Engineer: A strand leucine, met by both helices of a minibinder, marks this site on the N-acyltransferase YncA from Vibrio.

The target is: MITCAGVEELINDLEKNHQFEGIELIRHATPNDVASIVSIYNHAIEHTTATYDCDPYTAEQRLHWFESLTLSGMPILVYEEANNIIGYAALEFFRQDPAYRYTGMHSIYIDPKSQGKGLGRQLVTALIAEAEKTGFVTLVAEIDGNNQASMRLHEQLGFTYSGKIQRCAQKFDQWLDLVFYQYDLRT

The starting binder is: MTEEEIIEEIKKVYGKLVELRKELRKLQKKLPNADKKTKKRWSKVTKEYSDLLDYYYKLLKELEEMQ

Here is the predicted structure of the unmutated complex.
């Protein structure tokens, strides 16, 4: 029983001697981040149109998602601030059919308490840098048509408008348009 | 590994994490306007950091289970 306090005391000593823990960092996700990732994503499911998913995930379901992506070589990035995960970004295949193997799709989610701090820009910038390693030629962003801020952000980062599918989804008793932007990774 | 060996490995790994964190922070600040060389370096360092962080957590868990 005293030994459990020994591990925590070791951690505290290491952090005290180095004074770098708790500052802002973008990094690859580890399995320990999955609980935070699922919490952020489930909030988006339940309260926003940033995803058109309607049913929250369990931590086990999201761990399987995490393992599947990482085994495929797809980056998952987290934004850490003061030992908390306050946002994440993931790169996935646009479609599963092998003909699409050169096209990626990204998703970005920010903890609602941390919105408005420019985290989306930082995460997309970092994910593009990661995507340059993947062999993808094209990245696709699927953006809800009411999300003008995300559309402007992607345009500023070099994405170009590719199309819109009107009234293709319904959530919260409202019809939604899905907008597509793309980024050319060859440049 | 003995308890003492795991503690020494944890200290060593943590020191490496601190050094990588310093470099990663510098690279991260450059990303908005970075050239390809800097992006490659950031990508390499961020992967190295996260792999080592995962290893660090596994070492902590192993030590906890021995105590």
């Amino acid at each position: 029983m005293i030994t459990c306090a020994g591990v925590e005391e070791l951690i505290n000593d290491l952090e005290k001697n180095h004074q770098f823990e708790g500052i802002e960092l973008i990094r690859h996700a580890t399995p320990n981040d999955v609980a935070s990732i699922v919490s952020i994503y489930n909030h988006a499911i339940e309260h926003t149109t940033a995803t058109y998913d309607c049913d929250p995930y369990t931590a086990e379901q999201r761990l399987h998602w995490f393992e599947s992506l990482t085994l495929s070589g797809m980056p998952i990035l987290v934004y850490e601030e003061a030992n908390n995960i306050i946002g994440y970004a993931a790169l996935e295949f646009f479609r599963q059919d092998p003909a699409y193997r050169y096209t990626g799709m990204h998703s970005i989610y920010i903890d609602p308490k941390s919105q408005g701090k420019g985290l989306g820009r930082q995460l997309v910038t970092a994910l593009i840098a990661e995507a340059e390693k993947t062999g993808f030629v094209t990245l696709v962003a699927e953006i809800d048509g009411n999300n003008q801020a995300s559309m402007r952000l992607h345009e500023q980062l070099g994405f170009t408008y590719s199309g819109k599918i009107q009234r293709c989804a319904q959530k919260f008793d409202q019809w939604l348009d899905l907008v597509f932007y793309q980024y050319d990774l060859r440049t | 590994m003995t308890e003492e060996e795991i503690i020494e490995e944890i200290k060593k790994v943590y020191g490496k994490l601190v050094e990588l964190r310093k470099e990663l922070r510098k690279l991260q600040k450059k990303l908005p306007n970075a050239d390809k060389k800097t992006k490659k370096r950031w990508s390499k360092v961020t992967k190295e950091y996260s792999d080592l962080l995962d290893y660090y957590y596994k070492l902590l868990k192993e030590l906890e289970e021995m105590q």

Analyst: Every structure and binding effect here is computed, not measured.

Engineer: What does Gln28Ser do in the binder's first helix?

Analyst: It is predicted to impair binding severely. Glutamine lies against target Leu25 and Ile26 and hydrogen-bonds to the Ile26 backbone. Serine is probably too short to reach that strand, and the candidate has no reliable placement.

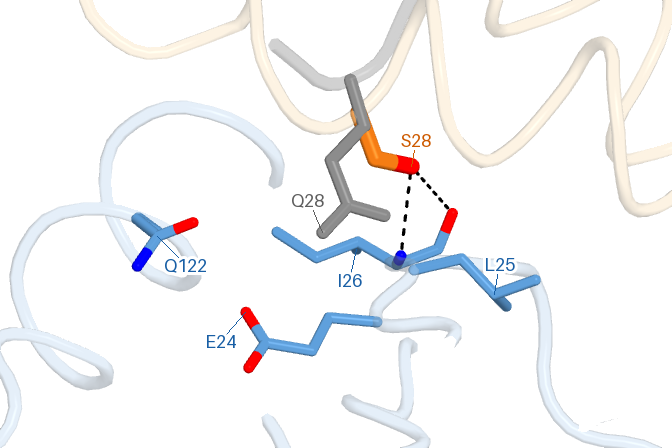
Gln28Ser near target Leu25 and Ile26, with the old side chain gray, the new orange and target residues blue. These views use one predicted model apiece and draw its polar contacts as dashes; the text goes by what most predictions agree on, which may be fewer bonds.

Engineer: And Arg21Leu/Leu53Ala/Tyr57Asn?

Analyst: That comes out far behind the start in the prediction, with no dependable pose. The original side chains meet target Leu25, Arg27 and Asn32, respectively. Shrinking them together may strip packing from both helices.

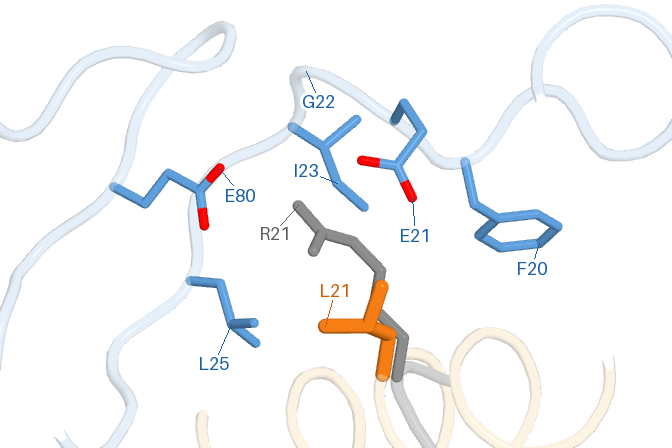
Arg21Leu, overlaid on the earlier pose, near target Phe20, Leu25 and Glu80.

Engineer: How about Arg25Ala/Tyr57Phe?

Analyst: It is computed to be strongly unfavorable, and its position is uncertain. Binder Arg25 touches target Ile23 and hydrogen-bonds to the Glu24 backbone, which alanine's side chain cannot do. The tyrosine beside target Asn32 also loses its hydroxyl, so either mutation could matter.

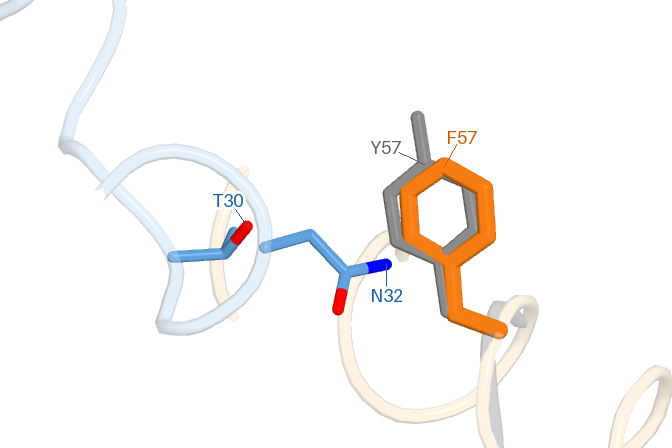
Tyr57Phe, overlaid on the earlier pose, near target Thr30 and Asn32.

Engineer: What of Ser43Glu/Asp54Tyr, in the second helix?

Analyst: Predicted binding is greatly impaired, with no trustworthy complex. The serine hydrogen-bonds to target Glu130 and Lys133, and the aspartate rests on target Thr30. Glutamate might repel Glu130, or tyrosine might crowd Thr30.

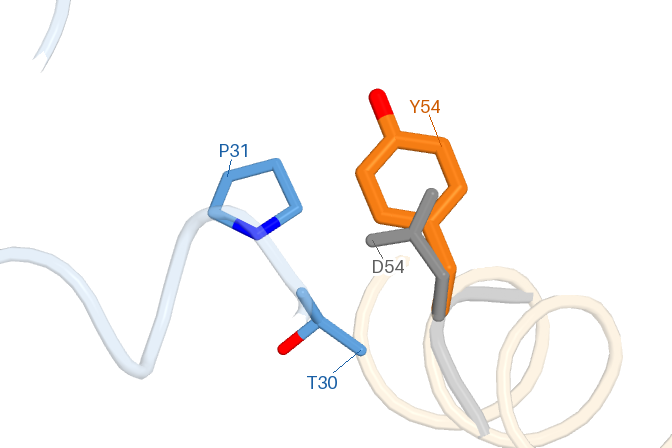
Asp54Tyr, overlaid on the earlier pose, near target Thr30 and Pro31.

Engineer: And Arg21Tyr/Thr46Ile?

Analyst: The prediction puts it far behind and cannot place it reliably. The arginine meets target Leu25 and the threonine target His28. A rigid ring and a larger branched side chain may fit poorly along this strand.

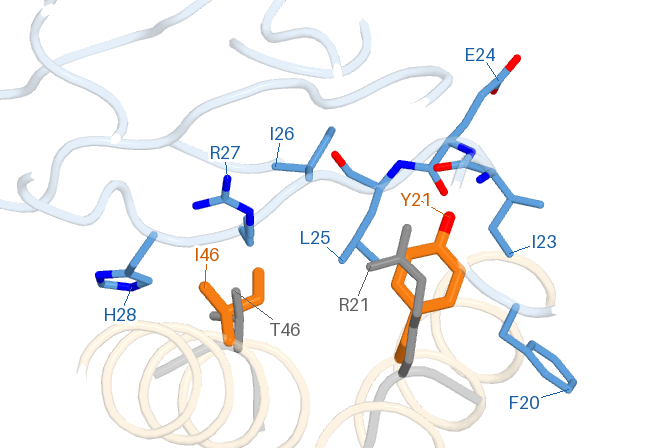
Arg21Tyr/Thr46Ile, overlaid on the earlier pose, near target Leu25 and His28.

Engineer: What does Val18Lys/Trp42Arg do?

Analyst: This pair is computed to be highly unfavorable, leaving the pose unresolved. The valine contacts target His18 and Phe20, while the tryptophan spans target Leu77, Ala126, Ala129 and Glu130. Putting charges against these largely nonpolar patches is plausibly costly.

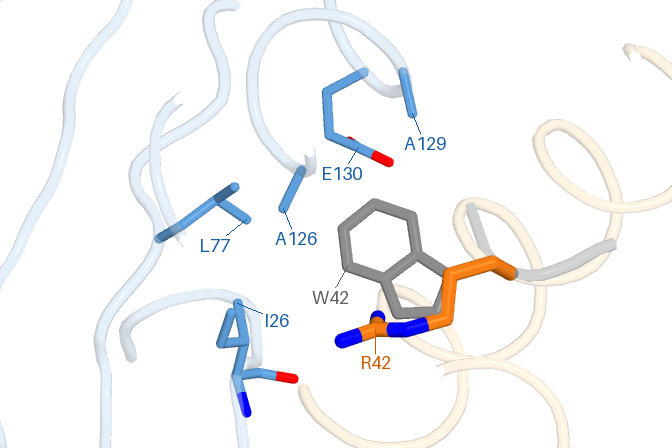
Trp42Arg, overlaid on the earlier pose, near target Leu77, Ala126 and Ala129.

Engineer: How does Arg21Phe/Tyr49Ile/Ser50His fare?

Analyst: It falls far behind in the prediction, without a convincing placement. The original residues line the target strand at Leu25, Arg27 and His28, where the serine makes a backbone hydrogen bond. Any of these changes in shape could spoil that fit.

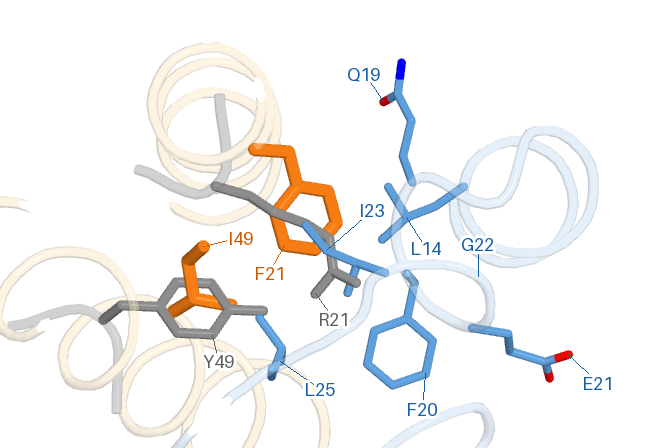
Arg21Phe/Tyr49Ile near target Phe20, Ile23 and Leu25.

Engineer: What about Tyr14Phe?

Analyst: It is predicted to improve binding and becomes the running best. This first-helix ring keeps its contacts with target Leu14 and His18, though not Glu15 in this model. Dropping the hydroxyl may suit a partly nonpolar patch, but the contacts show no clear cause.

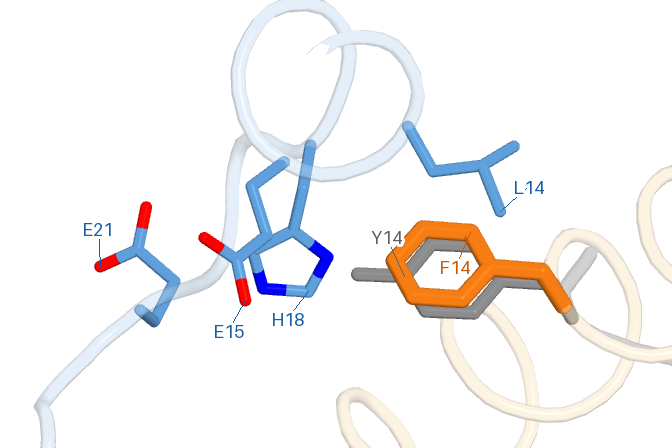
Tyr14Phe near target Leu14, Glu15 and His18.

Engineer: And adding Thr46Ala/Tyr56Phe?

Analyst: That comes out ahead in the prediction, so both second-helix mutations carry forward. Alanine only grazes target His28, where threonine packed. The tyrosine's faint contacts with target Ile11 and Leu14 fade with phenylalanine. These reduced contacts do not explain the gain.

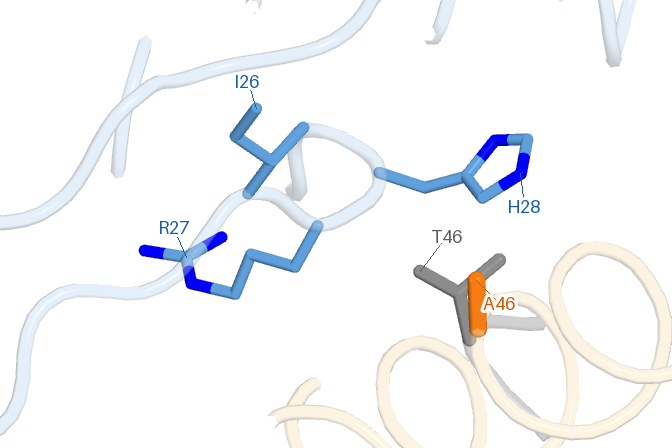
Thr46Ala near target Ile26, Arg27 and His28.

Engineer: What of Phe14Leu/Pro32Ala/Lys36Ala?

Analyst: It is computed to be very unfavorable, with no settled pose. In the running best, the phenylalanine covers target Leu14, Glu15, His18 and Phe20, whereas the proline and lysine merely brush target Thr125 and Thr187. Losing the ring is a likely cause, though it is not isolated.

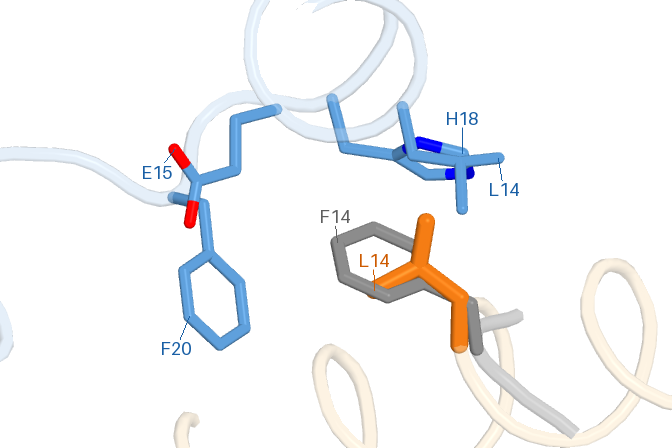
Phe14Leu, overlaid on the earlier pose, near target Leu14, His18 and Phe20.

Engineer: How about Lys11Met/Glu64Gln?

Analyst: Together they are predicted to impair binding sharply. Methionine reaches target Ile2, whereas lysine skimmed target Leu10 and Leu14, and glutamine gives up glutamate's contact with target Cys4. Binder Phe14 also loses target Glu15, and binder Arg21 its hydrogen bond to the target Ile23 backbone, suggesting a shifted first helix.

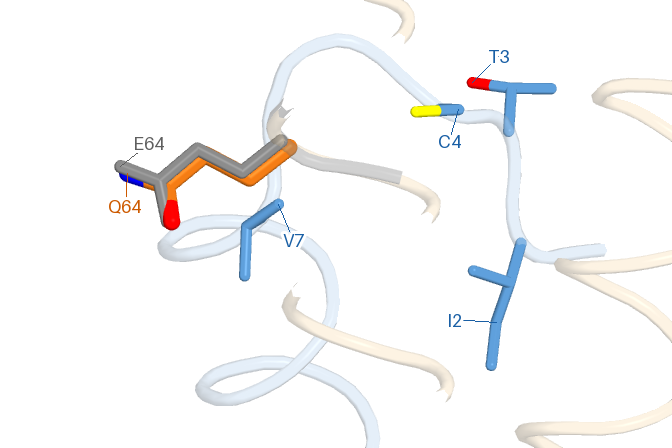
Glu64Gln near target Ile2, Cys4 and Val7.

Engineer: And Arg21Ile/Lys39His/Asp54Thr?

Analyst: The prediction leaves it far behind. Isoleucine keeps target Phe20 and Ile23 but loses arginine's Leu25 contact, Ile23 backbone bond and Glu80 salt bridge. Histidine replaces lysine's salt bridge to target Glu132 with a hydrogen bond, and binder positions 53 and 54 loosen from target Thr30. The lost charge pairs may account for much of this.

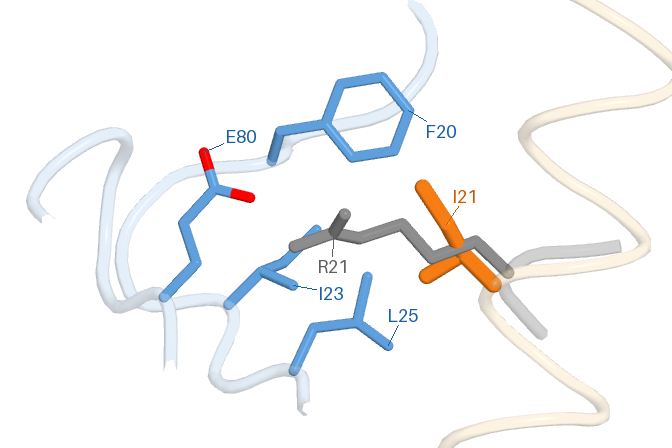
Arg21Ile near target Phe20, Ile23, Leu25 and Glu80.

Engineer: What does Phe14Tyr/Ser50Gly/Leu60Val do?

Analyst: Predicted binding is about unchanged, so the running best stands. Tyrosine gains a hydrogen bond to the target Leu14 backbone but leaves Phe20, glycine loses serine's bond to target His28, and valine keeps target Ile11 without Val7. Other contacts slip too, perhaps offset by new packing against target Ile2 and Thr30.

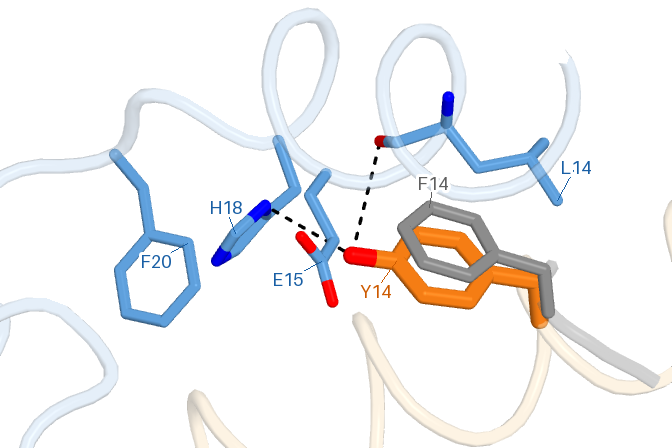
Phe14Tyr near target Leu14, His18 and Phe20.

Engineer: And Pro32Tyr/Lys47Gln?

Analyst: It comes out roughly level in the prediction and is not kept. In the binder's loop, tyrosine reaches target Leu157, where proline only skimmed Thr125. Glutamine, like lysine, hardly meets target His28, and binder Arg21 loses packing against target Ile23.

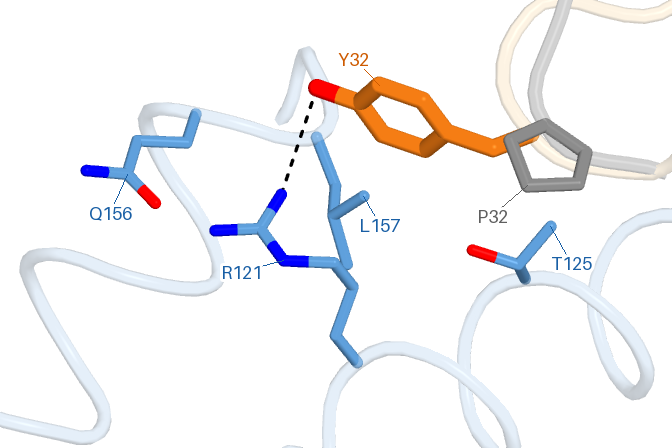
Pro32Tyr near target Thr125 and Leu157.

Engineer: How does Leu31His/Lys36Leu/Lys39Phe fare?

Analyst: A large impairment of binding is predicted, with no credible placement. Binder Leu31 sits on target Ala126, Lys39 pairs with target Glu132, and Lys36 is peripheral. Added polarity at the first site or lost charge at the second could be responsible.

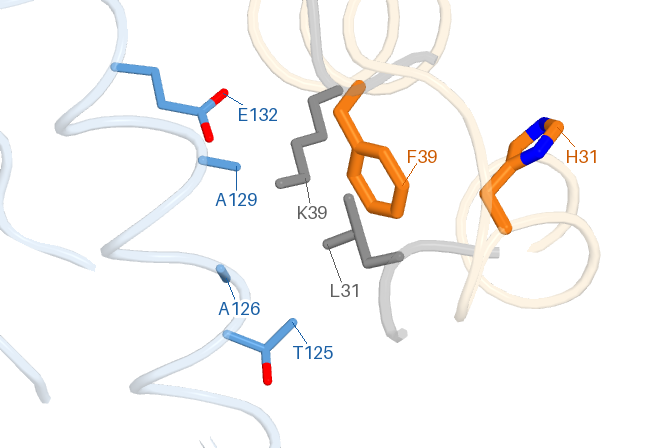
Leu31His/Lys39Phe, overlaid on the earlier pose, near target Ala126, Ala129 and Glu132.

Engineer: What about Leu31Phe/Ser50Thr?

Analyst: This candidate is computed to be strongly unfavorable. Phenylalanine adds target Thr125 to leucine's Ala126 contact, while threonine touches target His28 without serine's backbone bond. Binder Arg21 lets go of target Ile23, and binder Lys39 loses its salt bridge. Since the glycine candidate also lacked the His28 bond, extra bulk seems the likelier problem.

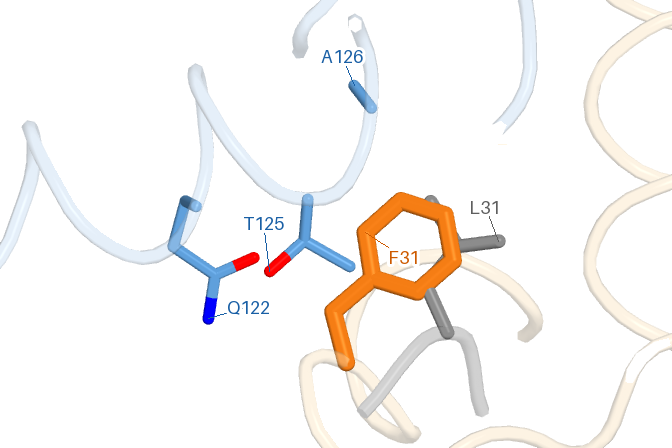
Leu31Phe near target Thr125 and Ala126.

Engineer: And Pro32Tyr/Lys47Arg/Glu64Asp?

Analyst: It is predicted to improve binding, and all three mutations are kept. Arginine lies against target His28 and hydrogen-bonds to it, where lysine scarcely reached. Tyrosine only brushes target Arg121, Thr125 and Leu157, aspartate eases off target Cys4, and binder Arg21 loses packing against target Ile23. Pro32Tyr gave no gain alongside Lys47Gln, so arginine is a plausible contributor, though Glu64Asp cannot be excluded.

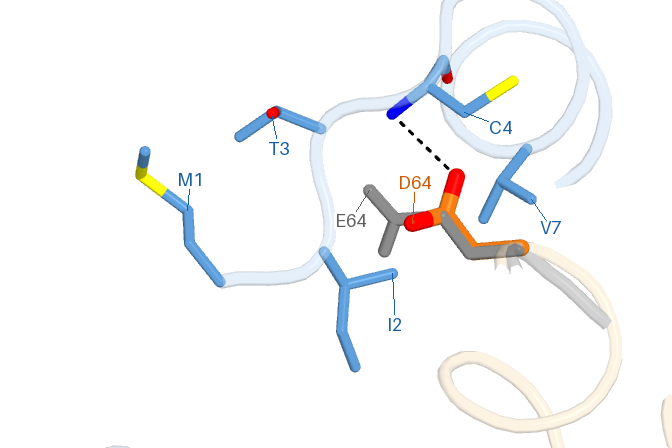
Glu64Asp near target Met1, Cys4 and Val7.

Engineer: Which candidate is best overall?

Analyst: That one, carrying Tyr14Phe/Pro32Tyr/Thr46Ala/Lys47Arg/Tyr56Phe/Glu64Asp. It comes out far ahead of the start in the prediction, with a confidently modelled interface.

Its sequence is: MTEEEIIEEIKKVFGKLVELRKELRKLQKKLYNADKKTKKRWSKVAREYSDLLDYFYKLLKELDEMQ

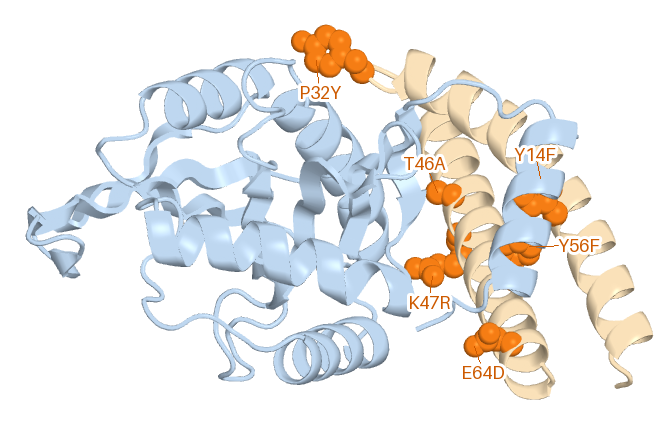
The final complex, with the target pale blue, the binder pale orange and side chains differing from the start as orange spheres.

Engineer: So what does this target want from a binder?

Analyst: The predictions favor long polar side chains that reach the target strand's backbone, at binder Gln28 and probably Arg25. They favor nonpolar packing on either side, with binder Phe14 and Val18 around target His18 and Phe20, and binder Leu31 and Trp42 around target Ala126. Positive side chains complete the pattern: binder Arg21 at target Glu80, Lys39 at target Glu132, and Arg47 at target His28.

They disfavor shortening binder Gln28, replacing Arg21 or Lys39, putting charges on the nonpolar patches, and adding bulk at binder positions 31, 46 or 50. Only Gln28Ser and Tyr14Phe are seen alone, so the remaining preferences are inferred from combined mutations.